User: The target is an ACT domain-containing protein from Eubacteriales.

Target sequence: MAIKQLSIFVENKEGKLVTITDSIANAGIDIRALSVADTQDFGIFRLIVTDPEKAKEALESSGCFVSITQVVGVSIPDEPGSLAKIVNILARYNINIEYMYAFITVSGKEASVVLRVADNEAAEKILTENGVKLLEESDIVKF

Starting nanobody, numbered sequentially: EVQLVESGGGVVQPGGSLRLSCVASRIGYRLYLVAWYRQTPGNQRDWLATILLNGSTTYADSVKGRFTVSRDNAKNTVYLQMNSLRPEDTALYYCRDEENSYWGQGTLVTVSS

In silico complex, binder last:
């Protein structure tokens, strides 16, 4: 089951992280995972938050361009080799990972990771068949 | 499922012009950040231009001044206007959704006398 990621598009990254994090904090929303990516001359801030629809509205009110992207979240043992196992499973089935990043918080003995793939349903099926636990939106709230 | 679809390719003489179009296959799928690339046989895809939803653009030095990227948000369509075309512009042209990594299948542009 895919989870919601905010994708925030900026022409100039200078000062934008402060604006983004302040807007989300003022809306009473927690950030669970964050990644910053560059394209040629544009920045993309990727966030997993506790209330993505509310966060999108708050950010748009601040003048940001915000999309909601469906991504795959996985929970893995916080042990050596756990991430490599995920990467190898997907590679064996020819599923390309476009990008990935970790959650800020760790829940018990597990780490959580975001995976962006072209076909979420295919990736979710393969991961589940190989014993990988998938995150749901309710898991995002509980962190 | 979302696919990007390029159109407008064809054969043109040197010095000519072509306009390429890029659309998403799904109604309501908004294109936030779109880039144009081109590829010649045996080479990697070369980035040409990028456009954000608000119309802000960037260009590769190799096409600056000859190529213009634009968008019509009411039609959810991105365009690449190519002017003063040269034989070295002959390539397969792709648009790409930069956030979600969706590619089109490409449209062929041939510049020959």
């Amino acid at each position: 089951m895919a989870i919601k990621q905010l994708s925030i598009f900026v022409e100039n990254k200078e000062g934008k992280l402060v604006t983004i994090t302040d807007s989300i904090a003022n809306a009473g929303i927690d950030i669970r995972a964050l990644s910053v990516a560059d394209t040629q001359d544009f920045g993309i801030f990727r966030l997993i938050v506790t209330d993505p629809e509310k966060a999108k509205e708050a950010l748009e009110s601040s003048g940001c361009f915000v999309s909601i992207t469906q991504v795959v979240g996985v929970s893995i043992p916080d042990e050596p080799g756990s991430l490599a196992k995920i990467v190898n499973i997907l590679a064996r089935y020819n599923i390309n990972i476009e990008y990935m990043y970790a959650f800020i918080t760790v829940s018990g003995k597990e780490a959580s990771v975001v995976l962006r793939v072209a076909d979420n349903e295919a990736a979710e099926k393969i991961l589940t068949e190989n014993g990988v636990k998938l995150l749901e939106e309710s898991d995002i709230v509980k962190f | 499922e979302v696919q990007l679809v390029e159109s407008g390719g064809g054969v043109v003489q040197p010095g000519g012009s072509l306009r390429l179009s890029c659309v998403a296959s799904r109604i309501g799928y908004r294109l936030y950040l779109v880039a144009w690339y081109r590829q010649t046989p045996g080479n990697q895809r070369d980035w040409l231009a990028t456009i954000l939803l608000n119309g802000s653009t960037t260009y590769a030095d190799s096409v600056k001044g000859r190529f213009t990227v634009s968008r019509d948000n009411a039609k959810n369509t991105v365009y690449l206007q190519m002017n003063s075309l040269r034989p070295e512009d002959t390539a397969l042209y792709y648009c790409r959704d930069e956030e979600n990594s969706y590619w089109g299948q490409g449209t062929l542009v041939t510049v020959s006398s």

All structures and binding outcomes here are predictions from modeled interfaces, not measurements.

Rate L33M, T50A and S101R together: do they help, hurt or do nothing?

Reply: They are predicted to hurt. In the starting design, our template, L33 in CDR1 packs against target F9, F42 and I44, and T50 in CDR2 against F42. S101 in CDR3 only grazes target E98. The variant has no reliable pose, so disturbed packing around F42 is only a guess. The template stays.

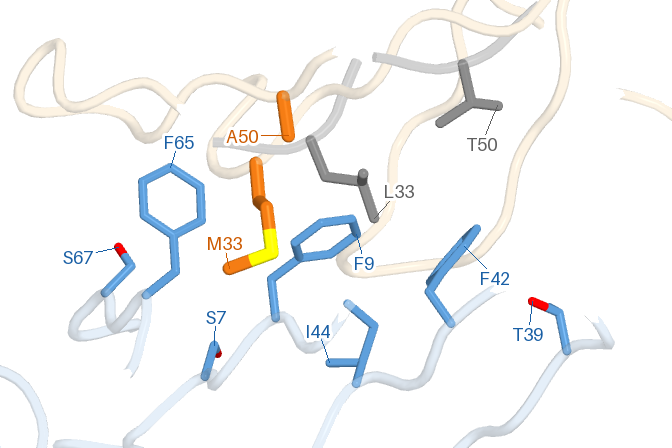
L33M and T50A near target F9, F42 and I44, with old side chains gray, new ones orange and target residues blue. Throughout, dashed lines are the polar contacts of just the one model drawn; some don't hold up in repeat predictions, and the text doesn't count them.

User: Rank T58I with E98L against the template: which binds more strongly?

Reply: The template, by a wide predicted margin. Binder T58 in CDR2 rests on target D41, and binder E98 in CDR3 on target T39. The variant cannot be placed with confidence. Hydrocarbon side chains may suit this polar loop poorly, though either edit could be responsible.

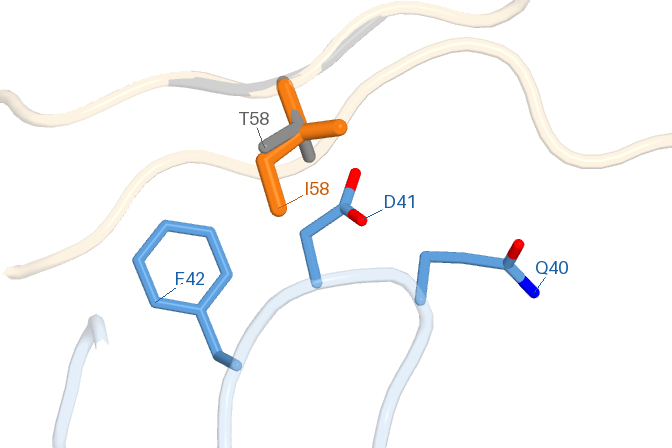
T58I laid onto the template's pose, beside target Q40, D41 and F42.

User: Does L33F with L53Y raise binding?

Reply: It doesn't; predicted binding falls sharply. Binder L33 sits against target F9, F42 and I44, and L53 in CDR2 against F65. With rings at both positions, no dependable pose emerges. Aromatic residues can pair well, but these may lack room. Neither edit is kept.

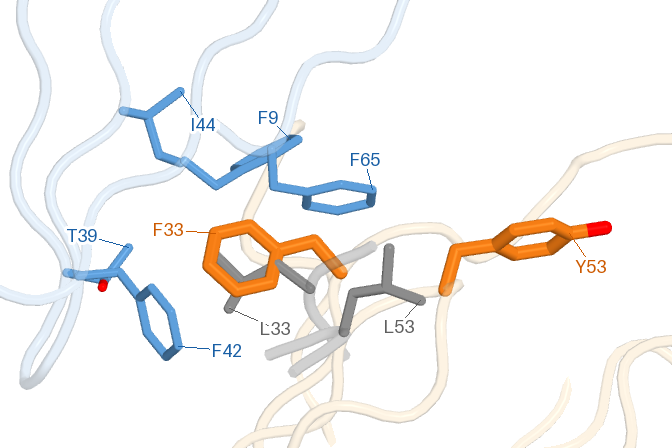
L33F and L53Y with target F9, T39, F42, I44 and F65.

User: Is S56R a gain, a loss or neutral?

Reply: A predicted gain. Binder S56 in CDR2 hydrogen-bonds to target E11. Arginine bonds to that residue's backbone and also packs against E11 and F42. Its reach, and a positive charge beside an acidic residue, probably explain the benefit. S56R enters the template.

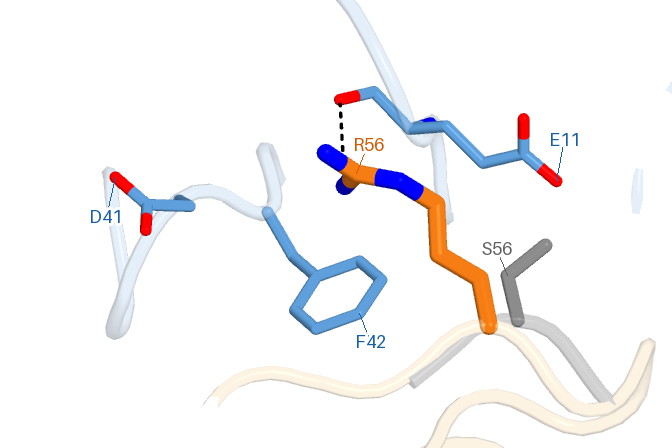
S56R beside target E11, D41 and F42.

User: How do Y29N and L53M rate together?

Reply: They help in the model, and both are kept. Position 29 in CDR1 has no lasting contact before or after, and M53 lies on target F65 as leucine does. Elsewhere, framework W47 and binder T50 gain packing on target D41, with T50 also hydrogen-bonding to it, while R56 loses packing on E11 and T58 on F42. These indirect changes don't reveal which edit matters.

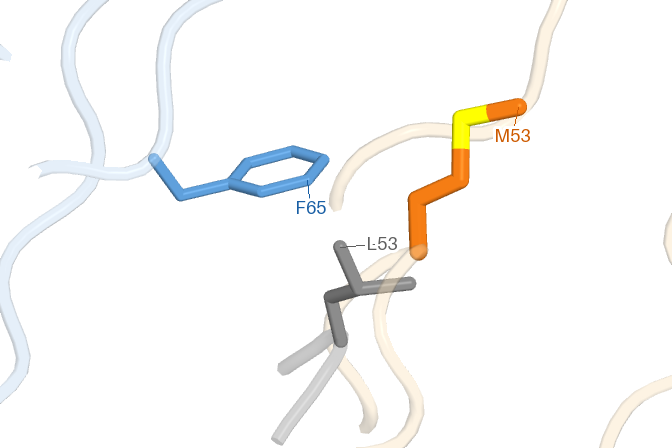
L53M beside target F65.

User: Which binds more strongly, L33Y or the template?

Reply: The template is predicted to be far stronger. Leucine's contacts with target F9, F42 and I44 give way to an uncertain pose. This edit comes alone, so position 33 itself is sensitive. Every replacement so far appears in a losing variant, suggesting a hydrophobic site that fits leucine's shape.

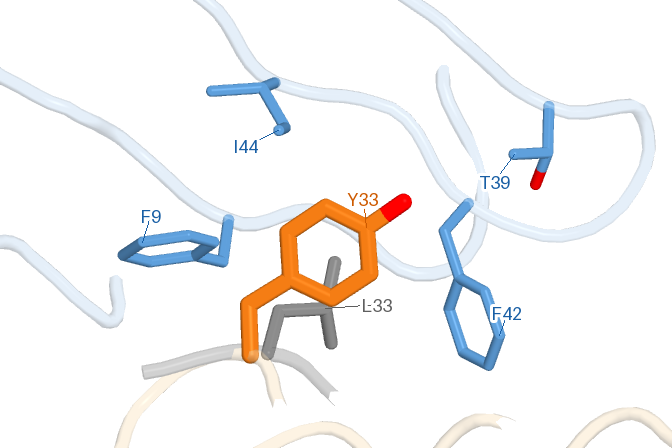
L33Y among target F9, T39, F42 and I44.

User: Does L52V raise binding?

Reply: No, it greatly lowers computed binding. L52 in CDR2 touches three target phenylalanines, F9, F42 and F65, while the valine variant finds no convincing pose. Valine is shorter and branches nearer the backbone, so it may fit this cluster less well. L52 stays.

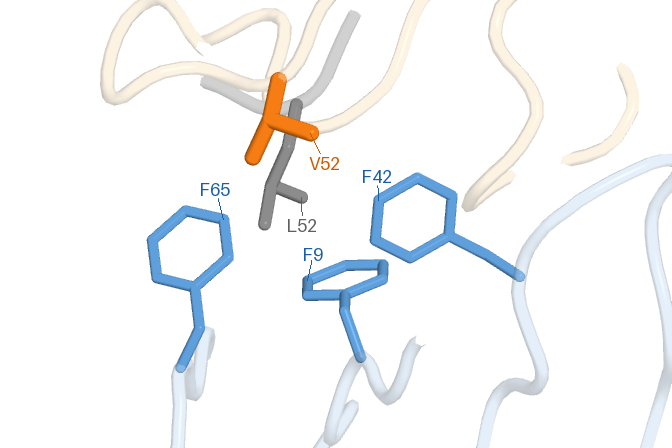
L52V with target F9, F42 and F65.

User: How would you label L52I?

Reply: A large predicted loss. Isoleucine still touches target F9, F42 and F65, and binder T58 loses its packing on target E11, which hardly explains such a drop. Isoleucine shares valine's early branch, so shape may count for more here than hydrophobicity alone. The template is unchanged.

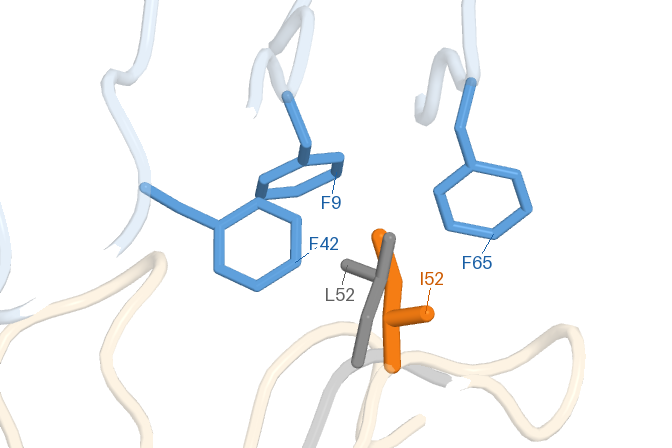
L52I with target F9, F42 and F65.

User: Do R26F and N100T together help or hurt?

Reply: They are expected to help. In CDR1, R26 has a salt bridge to target D119, whereas F26 makes no stable contact. In CDR3, N100's hydrogen bond to target R116 gives way to T100 packing on target E98.

Binder E99 trades hydrogen bonds to target S7 and T69 for one to Y99 and a salt bridge with R116. Binder Y32 leaves F65 and bonds to T69. The new charge pair may offset the lost one. Both edits join the template.

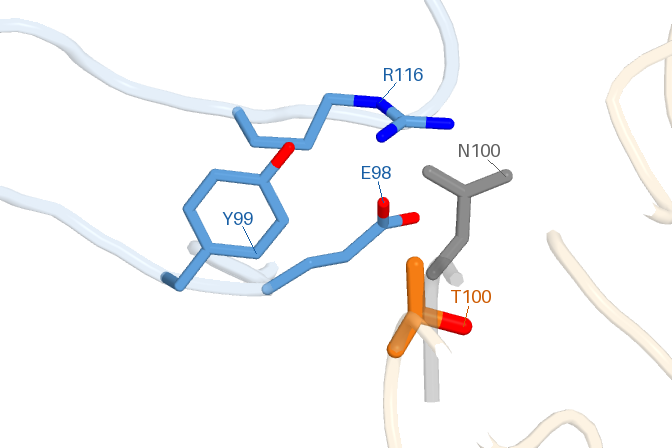
N100T beside target E98, Y99 and R116.

User: Rank F26R, Y32N and G55I together against the template.

Reply: The variant appears stronger in the model and becomes the template. The restored R26 forms a salt bridge with target E98 and bonds to the V117 backbone, despite the like charge of R116 nearby. In CDR1, N32 keeps tyrosine's packing on target F9 and hydrogen-bonds to S67 instead of T69. In CDR2, I55 reaches target F65, where glycine has no steady contact.

Binder N29 now packs on target T69 and Q70 and bonds to the Q70 backbone. Binder N54 leaves F65, T58 leaves E11, and E99 loses its bond to Y99. Each edit may contribute, but none is isolated.

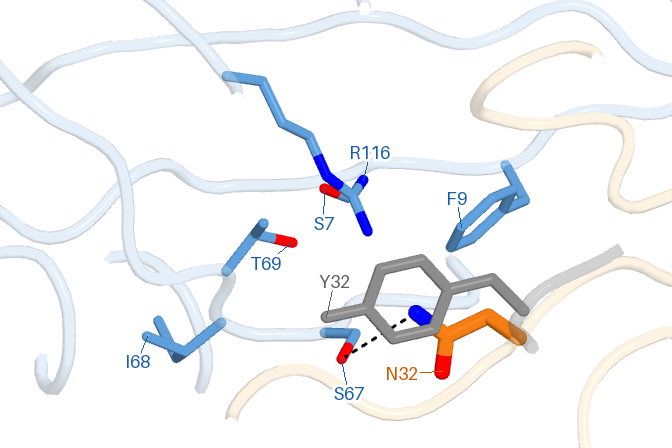
Y32N with target S7, F9, S67, I68, T69 and R116.

User: Do M53K, I55G and E99D together raise binding?

Reply: No, predicted binding drops steeply, so the template stands. Binder M53 spans target F9, F65, V66 and S67, but lysine only brushes F65, and G55 gives up that ring. The shorter D99 keeps the salt bridge to target R116 but loses F9 and a backbone hydrogen bond with R46.

The pose shifts, and binder R26 and N29 lose their links to target E98, T69 and Q70. Weaker hydrophobic cover over F65 is one plausible cause.

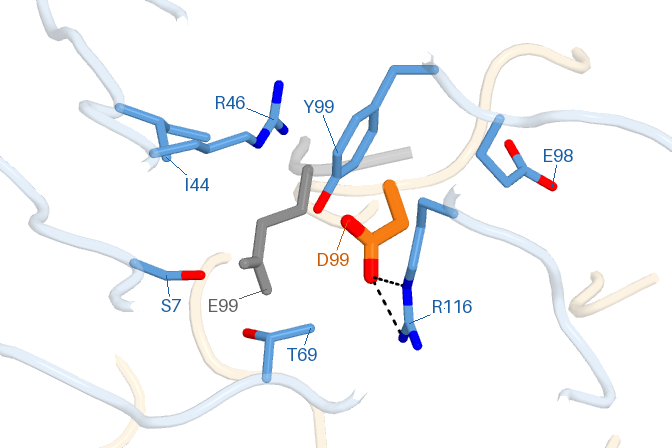
E99D with target S7, I44, R46, T69, E98, Y99 and R116.

User: Label N29Y with I55G: gain, loss or neutral?

Reply: A heavy loss in the prediction, so neither is adopted. These reversions replace binder N29, which holds target T69 and Q70, and I55, which covers F65. No trustworthy pose remains. Both residues occur in the starting design, so their value may depend on the edits around them.

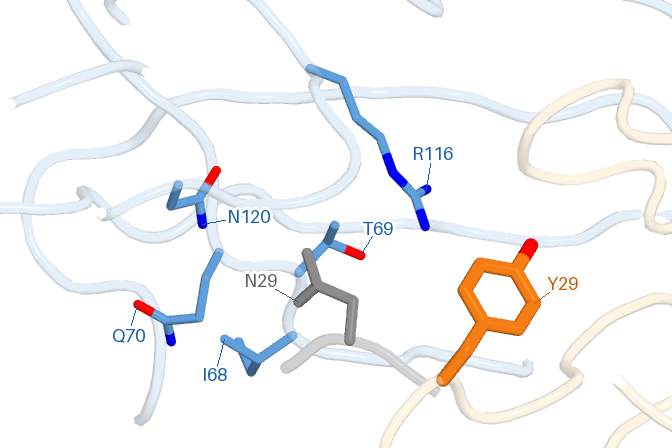
N29Y laid onto the template's pose, near target T69, Q70 and R116.

User: Rate the combination of N29Y, M53S and T100N.

Reply: It is predicted to hurt badly. Binder Y29 loses target T69 and Q70 and only skims R116. The small, polar S53 keeps just F65 of methionine's partners. N100 hydrogen-bonds to target R116, replacing threonine's packing on E98 and R116.

Binder R26 and E99 also lose their salt bridges, although E99 regains a bond to target S7. The damage seems widely spread, and the template is retained.

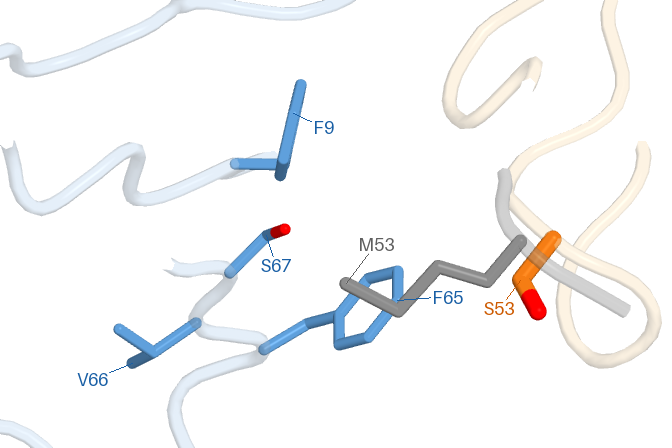
M53S beside target F9, F65, V66 and S67.

User: Which is stronger, T50L with R56Y or the template?

Reply: The template, by a large computed margin. Binder L50 still packs on target D41 and F42 but cannot make threonine's hydrogen bond to D41. Y56 keeps the packing on E11 and F42, with a hydrogen bond replacing the salt bridge to E11. Binder T58 also loses D41's hydrogen bond and its F42 packing, and M53 leaves V66. These acidic target residues seem to favor polar or positive partners.

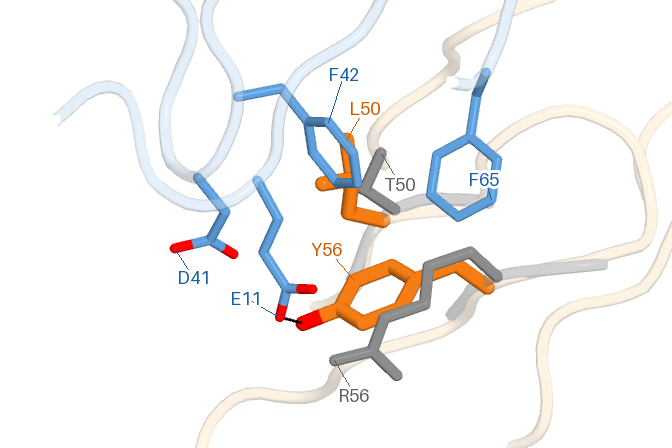
R56Y and T50L with target E11, D41, F42 and F65.

User: Do N29Y, L52V and R56Y together raise binding?

Reply: They don't; modeled binding falls. Binder Y29 again gives up target T69 and Q70. V52 keeps all three phenylalanines, and Y56 adds F65 but forfeits the E11 salt bridge. Binder R26 switches from target E98 to D119, and T100 leaves R116. The drop is milder than for L52V alone on an earlier template, and the contacts don't say why. The template stays.

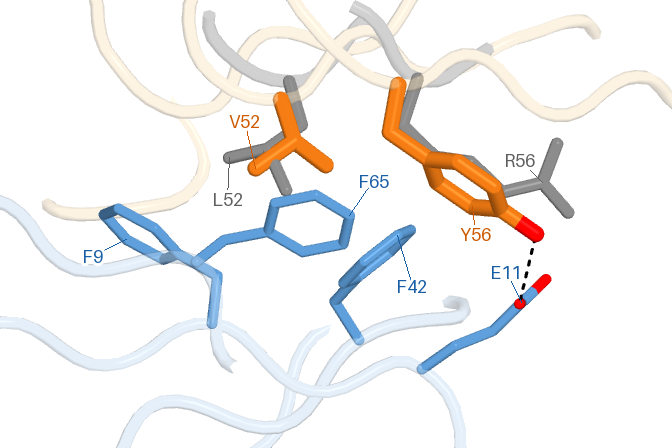
R56Y and L52V with target F9, E11, F42 and F65.

User: Which design is best overall?

Reply: The template carrying Y29N, Y32N, L53M, G55I, S56R and N100T. It is predicted to bind far better than the start, with a confidently modeled interface.

Its sequence: EVQLVESGGGVVQPGGSLRLSCVASRIGNRLNLVAWYRQTPGNQRDWLATILMNIRTTYADSVKGRFTVSRDNAKNTVYLQMNSLRPEDTALYYCRDEETSYWGQGTLVTVSS

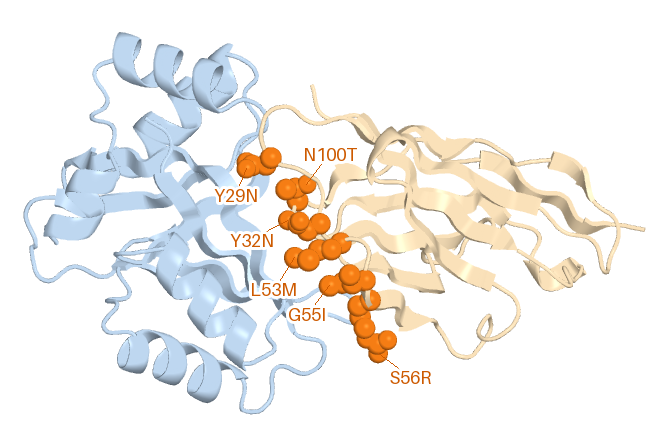
The final complex, with the target pale blue, the binder pale orange and side chains that differ from the start as orange spheres.

User: What does this target want from a binder?

Reply: The predictions favor nonaromatic, hydrophobic side chains over target F9, F42 and F65: leucine at binder 33 and 52, methionine at 53 and isoleucine at 55.

Around that core they favor complementary polar groups. Binder R56 pairs with target E11, R26 with target E98, and E99 with target R116, beside the packing of binder T100. Binder T50 and T58 hydrogen-bond to target D41, while N29 and N32 bond to the Q70 backbone and S67.

The clearest things to avoid are tyrosine at 33 and valine or isoleucine at 52, each tested alone. Combined edits also argue, less firmly, against lysine or serine at 53, glycine at 55, returning tyrosine to 29, and giving up the hydroxyls facing D41 or the positive charge facing E11.